# Shaping a minibinder for an archaeal phosphopantetheine adenylyltransferase

The target, phosphopantetheine adenylyltransferase from Archaea: MKVAVGGTFSPIHDGHIRLLKTALSKGTHIVIGLTSDKMASDKKGKIENFEKRKNKLKSKLEEIKTNTKWDIVKINSPIGVTLDERFDAIVVTPETIHNAEKINKKRKENGLEELKIIKVDLVLAEDGKPISSTRIRQNEIDKHGNLVKKERRP

The starting binder: SLFPFGGLSSAQIDEYMLLIKIALAYDDDYNNPIRRRFFDAYDRAFDRDDQEAADRVFELFMEVIENDEDMSEEQEAELQELEDELSQ

Modelled complex:
Amino acid sequence: MKVAVGGTFSPIHDGHIRLLKTALSKGTHIVIGLTSDKMASDKKGKIENFEKRKNKLKSKLEEIKTNTKWDIVKINSPIGVTLDERFDAIVVTPETIHNAEKINKKRKENGLEELKIIKVDLVLAEDGKPISSTRIRQNEIDKHGNLVKKERRP
Amino acid sequence: SLFPFGGLSSAQIDEYMLLIKIALAYDDDYNNPIRRRFFDAYDRAFDRDDQEAADRVFELFMEVIENDEDMSEEQEAELQELEDELSQ
Repeated sequence: MKVAVGGTFSPIHDGHIRLLKTALSKGTHIVIGLTSDKMASDKKGKIENFEKRKNKLKSKLEEIKTNTKWDIVKINSPIGVTLDERFDAIVVTPETIHNAEKINKKRKENGLEELKIIKVDLVLAEDGKPISSTRIRQNEIDKHGNLVKKERRP
Repeated sequence: SLFPFGGLSSAQIDEYMLLIKIALAYDDDYNNPIRRRFFDAYDRAFDRDDQEAADRVFELFMEVIENDEDMSEEQEAELQELEDELSQ
């Protein structure tokens, strides 16, 4: 079962780890769509370039020690369509599950097989809000969701 | 542009847009006003089953992203035309 998951992963945090571990436990092959530098460029604060983000993501996947095959592909590249067939499953969050459900309704109407929807809940920080890379880059929280300082400016 | 515009099926475009939205959502990237315009336009085209409009929105979005979201006057006019059409 080929599972799609996407992200910028800069920096990688506990929310990303849950998402990756869930995908790895459900599929036989996961395809990780990693945003290009241009797609990621709107993020507040500096992010690492694609090759650095890819290498850190590879290192994290190796630490998880899985038997599941994984590949990292660049989003906004035609390489995603050259990875053979469509995905069997996709990892979603509460913000994106409705988009996946709408696609499945259209697929069913067109006689296509539906995507398996793998919902992963957000990991919350100490303040009850979701962990996000933007909050970490702004020095609000660490990668485990612990509050750092009230003022971000490093 | 580095991707084949005429080589993607409507189903492949839908999957790719979903993957893009997922990749940007978890890291708080939805607050970009330009990207929100494209996502909203795509969702309207999808909801109306207007595949021609959806394809035009997708192709324009990918072009604009490649240019660091610095839309030309021509690109802005095209997006505005799509938004107007999809609001009717």

All structures and binding outcomes here were predicted by computer, not measured.

## The end of helix 1 and the target's Thr8 loop

The first mutant changed the binder's Tyr26 to Glu. At the end of helix 1, the tyrosine had rested against the target's His13, Gly15, His16, Thr93 and Leu122. The mutant ranked higher and became the incumbent. Glu26 hydrogen-bonded to the target's His16 and the backbone of Thr8 and Phe9. A carboxylate suits backbone NH groups, though removing the bulky ring may also have helped.

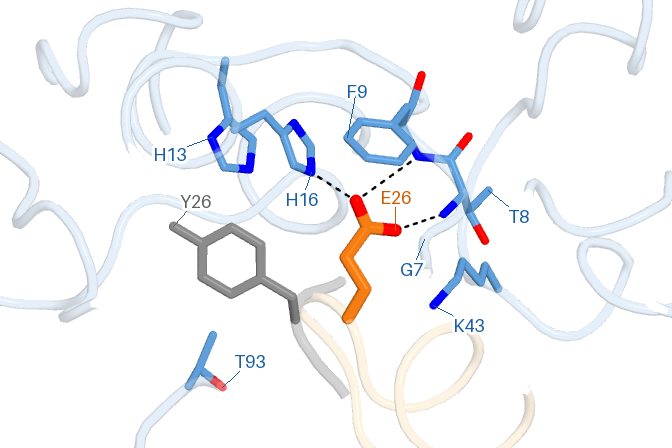
Tyr26 to Glu near the target's Thr8, Phe9 and His16, with the old side chain gray, the new one orange and target residues blue. Dashes in these pictures mark polar contacts in a single prediction; some don't hold up in repeat predictions, and the text doesn't count them.

## Around the target's Met39, Asn76 and Asn99

Next came Leu24 to Ile, in helix 1, with Arg35 to Glu, in helix 2. Both original residues touched the target's Met39, and the arginine hydrogen-bonded to the backbone there and at Lys38. The pair ranked about level with the incumbent and was not kept. Ile24 preserved the leucine's contacts, while Glu35 lost the hydrogen bonds and sat near the target's like-charged Asp42, apparently at little net cost.

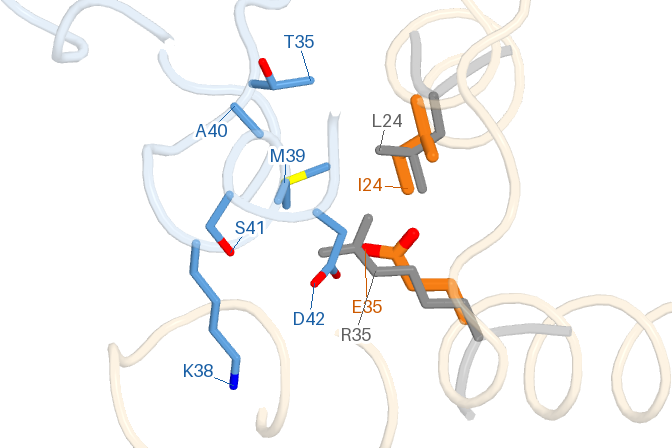
Leu24 to Ile and Arg35 to Glu, with the target's Lys38, Met39 and Asp42.

In the binder's opening loop, Phe5, which only grazed the target's Ser77, was changed to Tyr. The prediction hardly moved, so Phe stayed. The tyrosine lay against the target's Val81 and hydrogen-bonded to the Asn76 backbone, but a bond at an exposed edge may do little more than replace one to water.

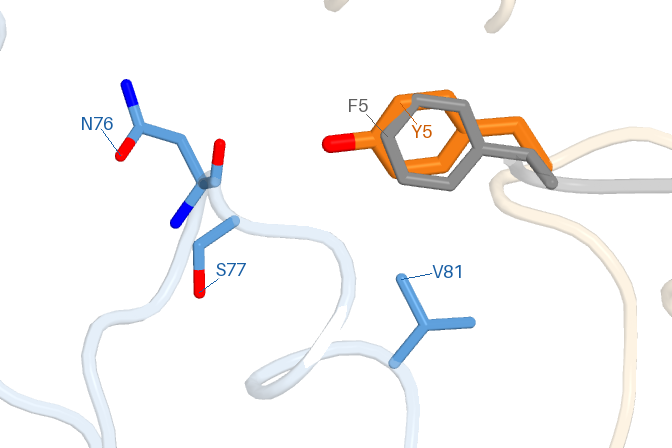
Phe5 to Tyr beside the target's Asn76, Ser77 and Val81.

Glu66 to His altered a helix 3 residue whose backbone hydrogen-bonded to the target's Lys38. By the model, this mutant was about as likely to bind as the incumbent, and it was set aside. His66 bonded to the target's Asn76 backbone instead, plausibly an even trade.

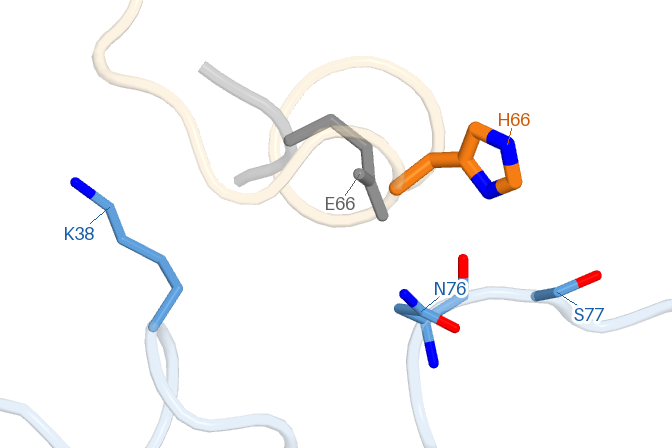
Glu66 to His, with the target's Lys38 and Asn76.

Back in helix 1, Lys21 to Gln replaced a side chain that barely reached the target's Asn99. This mutant came out behind in the prediction, even though Gln21 formed a hydrogen bond to Asn99. The contacts do not explain the drop; perhaps the lysine's charge mattered in this acidic binder.

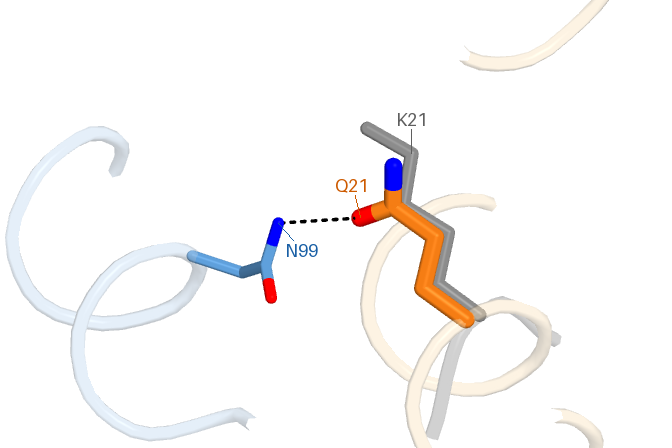
Lys21 to Gln next to the target's Asn99.

Asp68 to Gly and Glu69 to Phe were made together in the loop after helix 3. The aspartate had brushed the target's Lys38, and the glutamate had no lasting partner. The double mutant outperformed the incumbent in silico and replaced it. Phe69 settled against the target's Met39, and Gly68 lightly touched Ser41. An aromatic ring is a good match for methionine, but glycine's flexibility or the loss of acidic charge could also account for the gain.

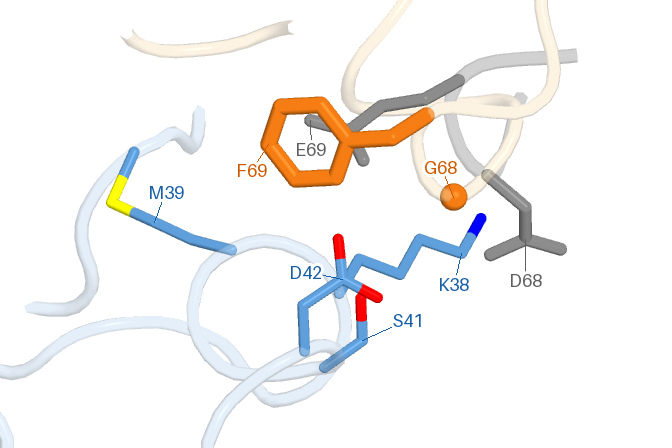
Asp68 to Gly and Glu69 to Phe, with the target's Lys38, Met39, Ser41 and Asp42.

## Helix 1 across the target's strands

The following mutant combined Ile22 to His with Asp28 to Lys. Ile22 nestled against the target's Gly6, Ile90 and Thr96, while Asp28, just past the helix, made no stable contact. The pair ranked far lower. His22 hydrogen-bonded to the target's Gly6 backbone and touched Val92 and Thr96 but lost Ile90, and Lys28 formed a salt bridge with the target's Glu95. A rigid, polar ring may have fitted poorly among these strands, although neither mutation was tested alone.

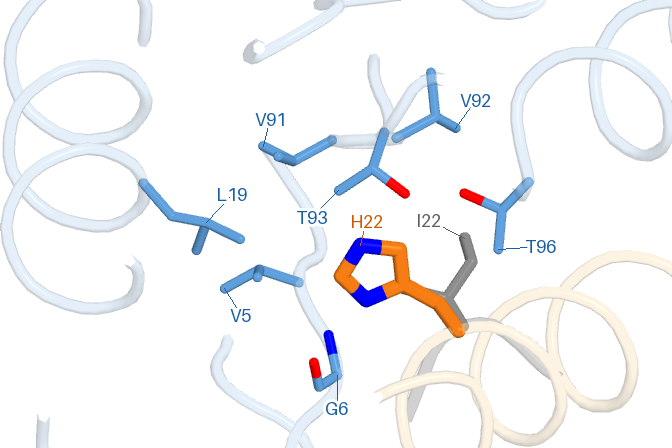
Ile22 to His among the target's Gly6, Val92 and Thr96.

Glu15 to Arg was paired with Leu19 to Thr, both in helix 1. Glu15 made salt bridges with the target's Arg86 and Arg107 and touched Phe87; Leu19 leaned on the target's Ile75. The model judged this mutant much less likely to bind and could not place it on the target with confidence. With no reliable contacts to inspect, possible causes include repulsion among the arginines and the loss of leucine's nonpolar bulk.

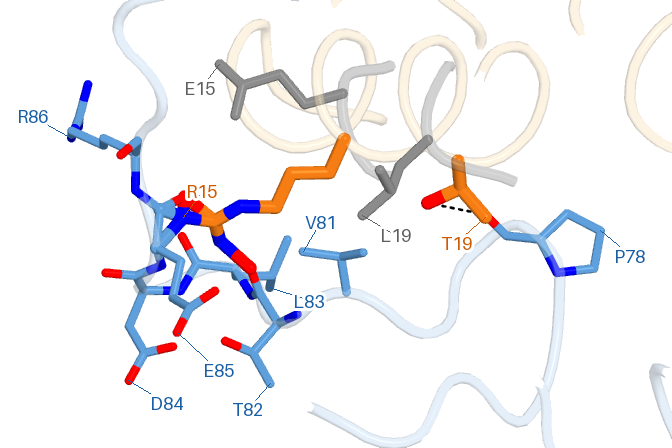
Glu15 to Arg and Leu19 to Thr, shown with the target's stretch from Val81 to Arg86.

Another mutant carried Ile22 to Arg and Tyr30 to Phe. The isoleucine still met the target's Gly6, Ile90 and Thr96, and the loop tyrosine lay along the target's Asp42, Lys43 and Lys44. The result was a near tie in silico, and the incumbent stayed. Arg22 hydrogen-bonded to the target's Gly6 backbone and Thr93, while Phe30 held no consistent contact. Position 22 could therefore accept a polar residue, perhaps because arginine's flexible chain could reach partners without crowding the site.

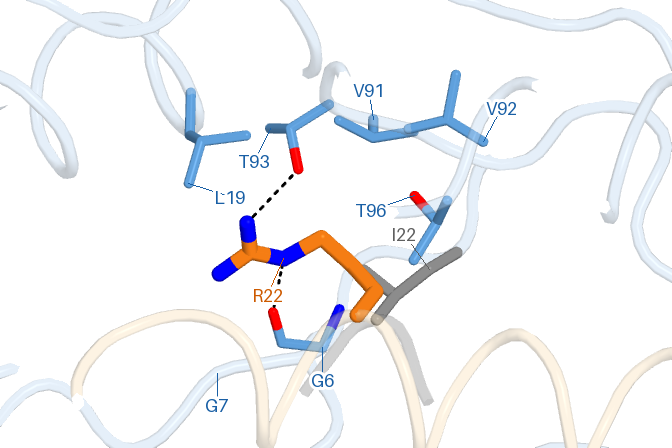
Ile22 to Arg, with the target's Gly6, Thr93 and Thr96.

Lys21, in only glancing contact with the target's Thr96 and Asn99, was then changed to Leu. This was markedly inferior by the score, although the leucine packed against both residues. Both Gln and Leu had made closer contacts than Lys and fared worse, which suggests that the charge or flexibility of lysine counted for more than a snug fit on this polar patch.

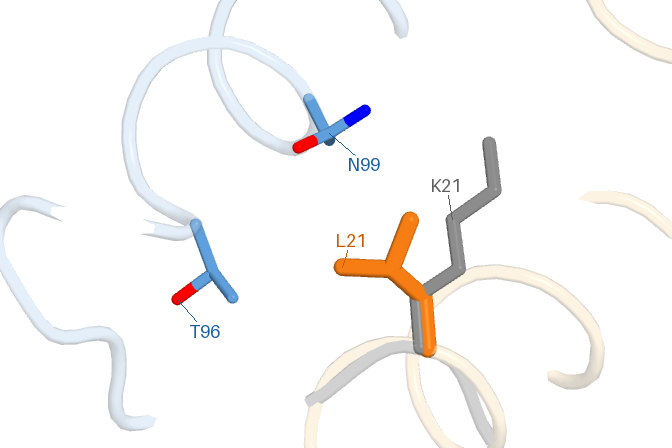
Lys21 to Leu facing the target's Thr96 and Asn99.

## Both ends of helix 1: the target's Arg86, Arg107 and His16

Glu15 to Ile and Glu26 to Ala removed acids from opposite ends of the helix. Glu15 had paired with the target's Arg86 and Arg107, and Glu26 had bonded to the target's Thr8, Phe9 and His16. The mutant came out roughly even in the prediction and was not adopted. Ile15 touched the target's Phe87, and Ala26 only skimmed His13 and His16. The binder's Asp27 picked up a hydrogen bond to His16, possibly compensating. Glu26's bonds thus looked dispensable here, hinting that its earlier gain owed something to losing the tyrosine.

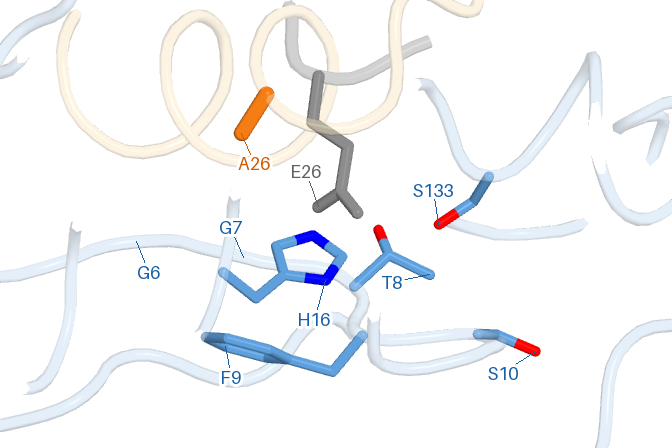
Glu26 to Ala, with the target's Thr8, Phe9 and His16.

Gln12 to Arg, in helix 1, came with Ile65 to Glu, in helix 3. Gln12 hydrogen-bonded to the target's Leu83 backbone, and Ile65 sat against the target's Met39 and Asn76. Together they underperformed badly in silico. Arg12 made only faint contact with the target's Leu83, Glu85 and Arg86, while Glu65 kept Met39 but lost Asn76. Either a positive charge near Arg86 or a carboxylate against methionine could have been responsible.

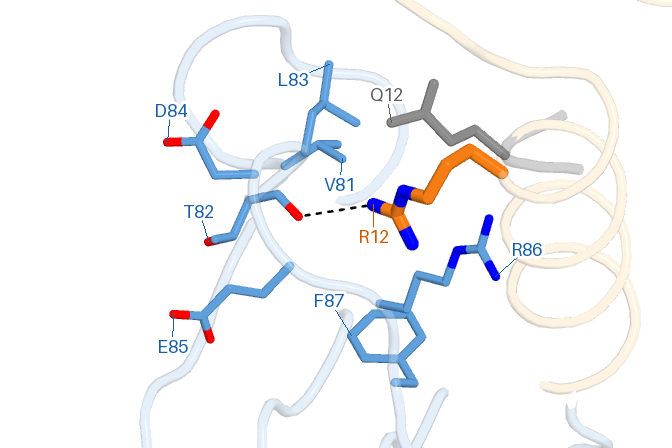
Gln12 to Arg near the target's Leu83, Glu85 and Arg86.

Gln12 to Leu changed the same hydrogen-bonding residue by itself. It ranked about the same as the incumbent, which was retained. Leu12 gave up the bond to the target's Leu83 and rested on Arg86, so losing that bond probably did not explain the previous mutant's fall.

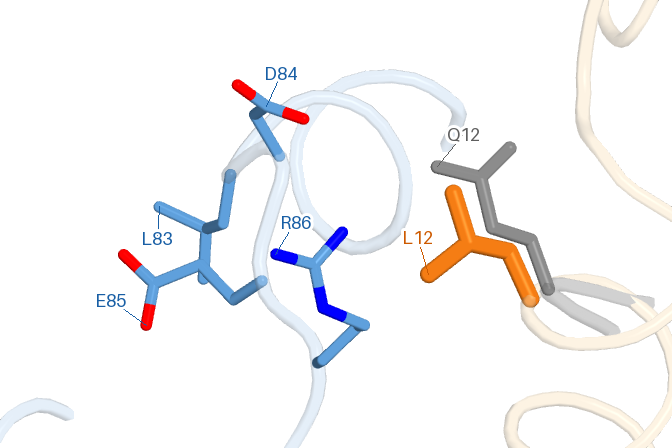
Gln12 to Leu alongside the target's Leu83 and Arg86.

Near the start of helix 1, Ala11, which had no regular target partner, became Thr. The score could scarcely separate the mutant from the incumbent, and Ala remained. Thr11 just reached the target's Arg107 and Leu112, probably too lightly to matter.

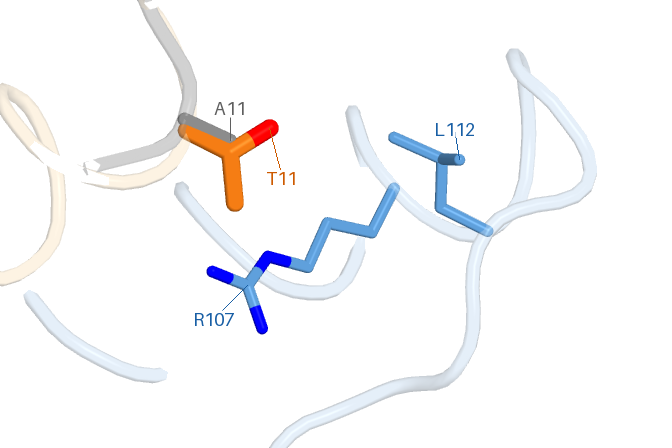
Ala11 to Thr, with the target's Arg107 and Leu112.

Glu15 to Ile was next combined with Leu18 to Phe. Glu15 had its salt bridges to the target's Arg86 and Arg107, while Leu18 fitted among the target's Ile90, Asn99, Ala100 and Ile103. This mutant came out far behind in the prediction. Phe18 kept those neighbors and added Val92, but Ile15 only grazed the target's Arg107 and Leu115. Since Ile15 had been tolerated in another pairing, the likelier cause was a ring too large for the pocket.

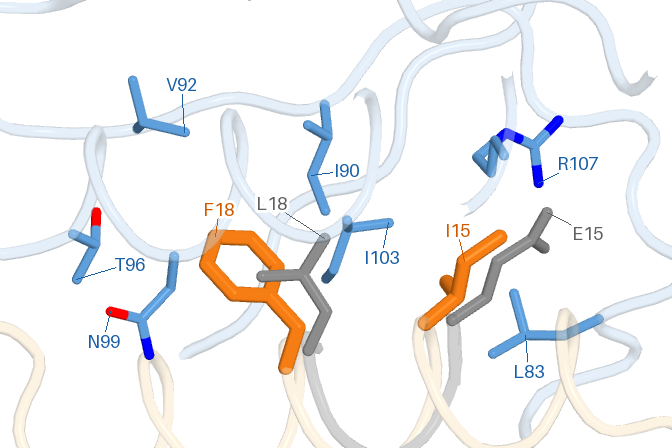
Glu15 to Ile and Leu18 to Phe, with the target's Ile90, Val92, Ile103 and Arg107.

Pro4 to Asp was tried with Glu26 to Asp. The proline, in the opening loop, touched the target's Pro78, and the glutamate bonded to the target's Thr8, Phe9 and His16. Predicted binding was essentially unchanged, and neither mutation was carried forward. Asp4 found no firm contact, whereas Asp26 preserved the hydrogen bonds, suggesting that the shorter acid could serve equally well.

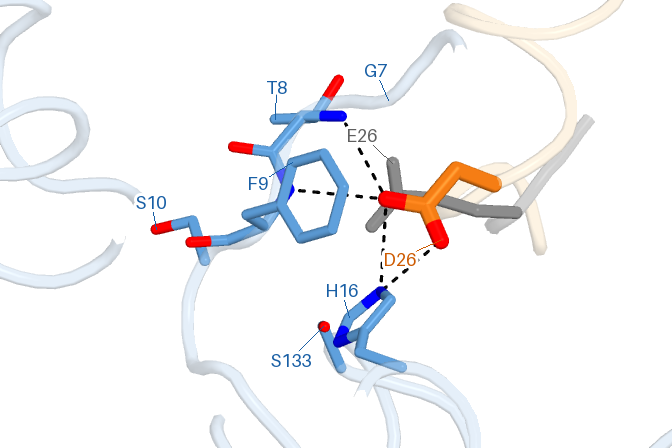
Glu26 to Asp by the target's Thr8, Phe9 and His16.

Ala11 to Asp was then paired with Glu15 to Ile. The alanine had no steady partner, and the glutamate contacted the target's Arg86, Phe87 and Arg107. This mutant was superior by the score and became the incumbent. Asp11 took over the salt bridge to the target's Arg107 and touched Leu112, while Ile15 packed against the target's Leu115. Moving the acid one turn along the helix may have kept Arg107 paired while freeing position 15 for nonpolar contact. Ile15 had brought no gain in its other pairings, but Asp11 was never tested alone, so the credit belonged to the combination.

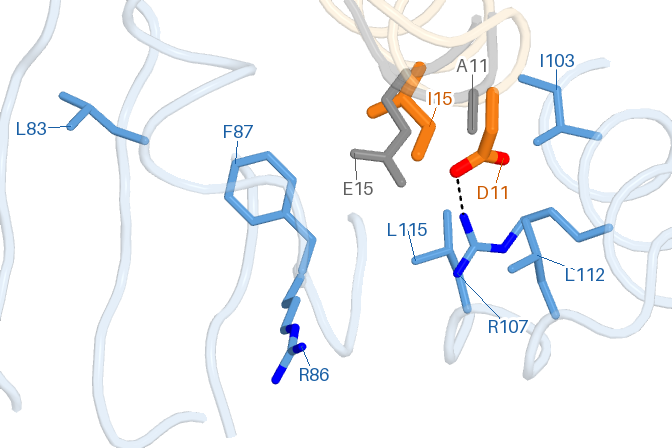
Ala11 to Asp and Glu15 to Ile, with the target's Arg107, Leu112 and Leu115.

## The whole interface

That mutant was the best overall. It carried Ala11 to Asp, Glu15 to Ile, Tyr26 to Glu, Asp68 to Gly and Glu69 to Phe, ranked far higher than the starting binder, and had a confidently predicted interface.

Its sequence: SLFPFGGLSSDQIDIYMLLIKIALAEDDDYNNPIRRRFFDAYDRAFDRDDQEAADRVFELFMEVIENGFDMSEEQEAELQELEDELSQ

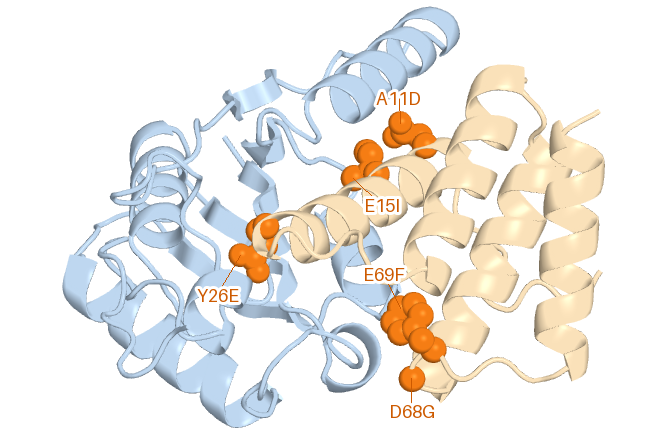
The final complex, with the target pale blue, the binder pale orange and side chains that differ from the start as orange spheres.

The predictions favored a helix with a nonpolar face and acidic ends. On that face, the binder's Ile15 met the target's Leu115, Tyr16 and Leu19 met Ile75, Leu18 sat between Ile90 and Ile103, and Ile22 and Ala23 covered Gly6. The binder's Ile20, Leu24, Ile65 and Phe69 gathered around the target's Met39, and its Phe46 lay against Ile103.

At one end of the helix, the binder's Asp11 and Asp14 paired with the target's Arg107 and Lys106. At the other, its Asp27 paired with the target's Lys43 and Arg137. Position 26 favored Glu over Tyr, with Asp and Ala tolerated in double mutants, and position 21 favored Lys over Gln or Leu.

The predictions argued against replacing Lys21 with those neutral residues. Less certainly, because each came with a second mutation, they disfavored rings at binder positions 18 and 22, arginine at 12 or 15, and polar replacements for Leu19 or Ile65. Extra contacts alone were a poor guide to what the model preferred.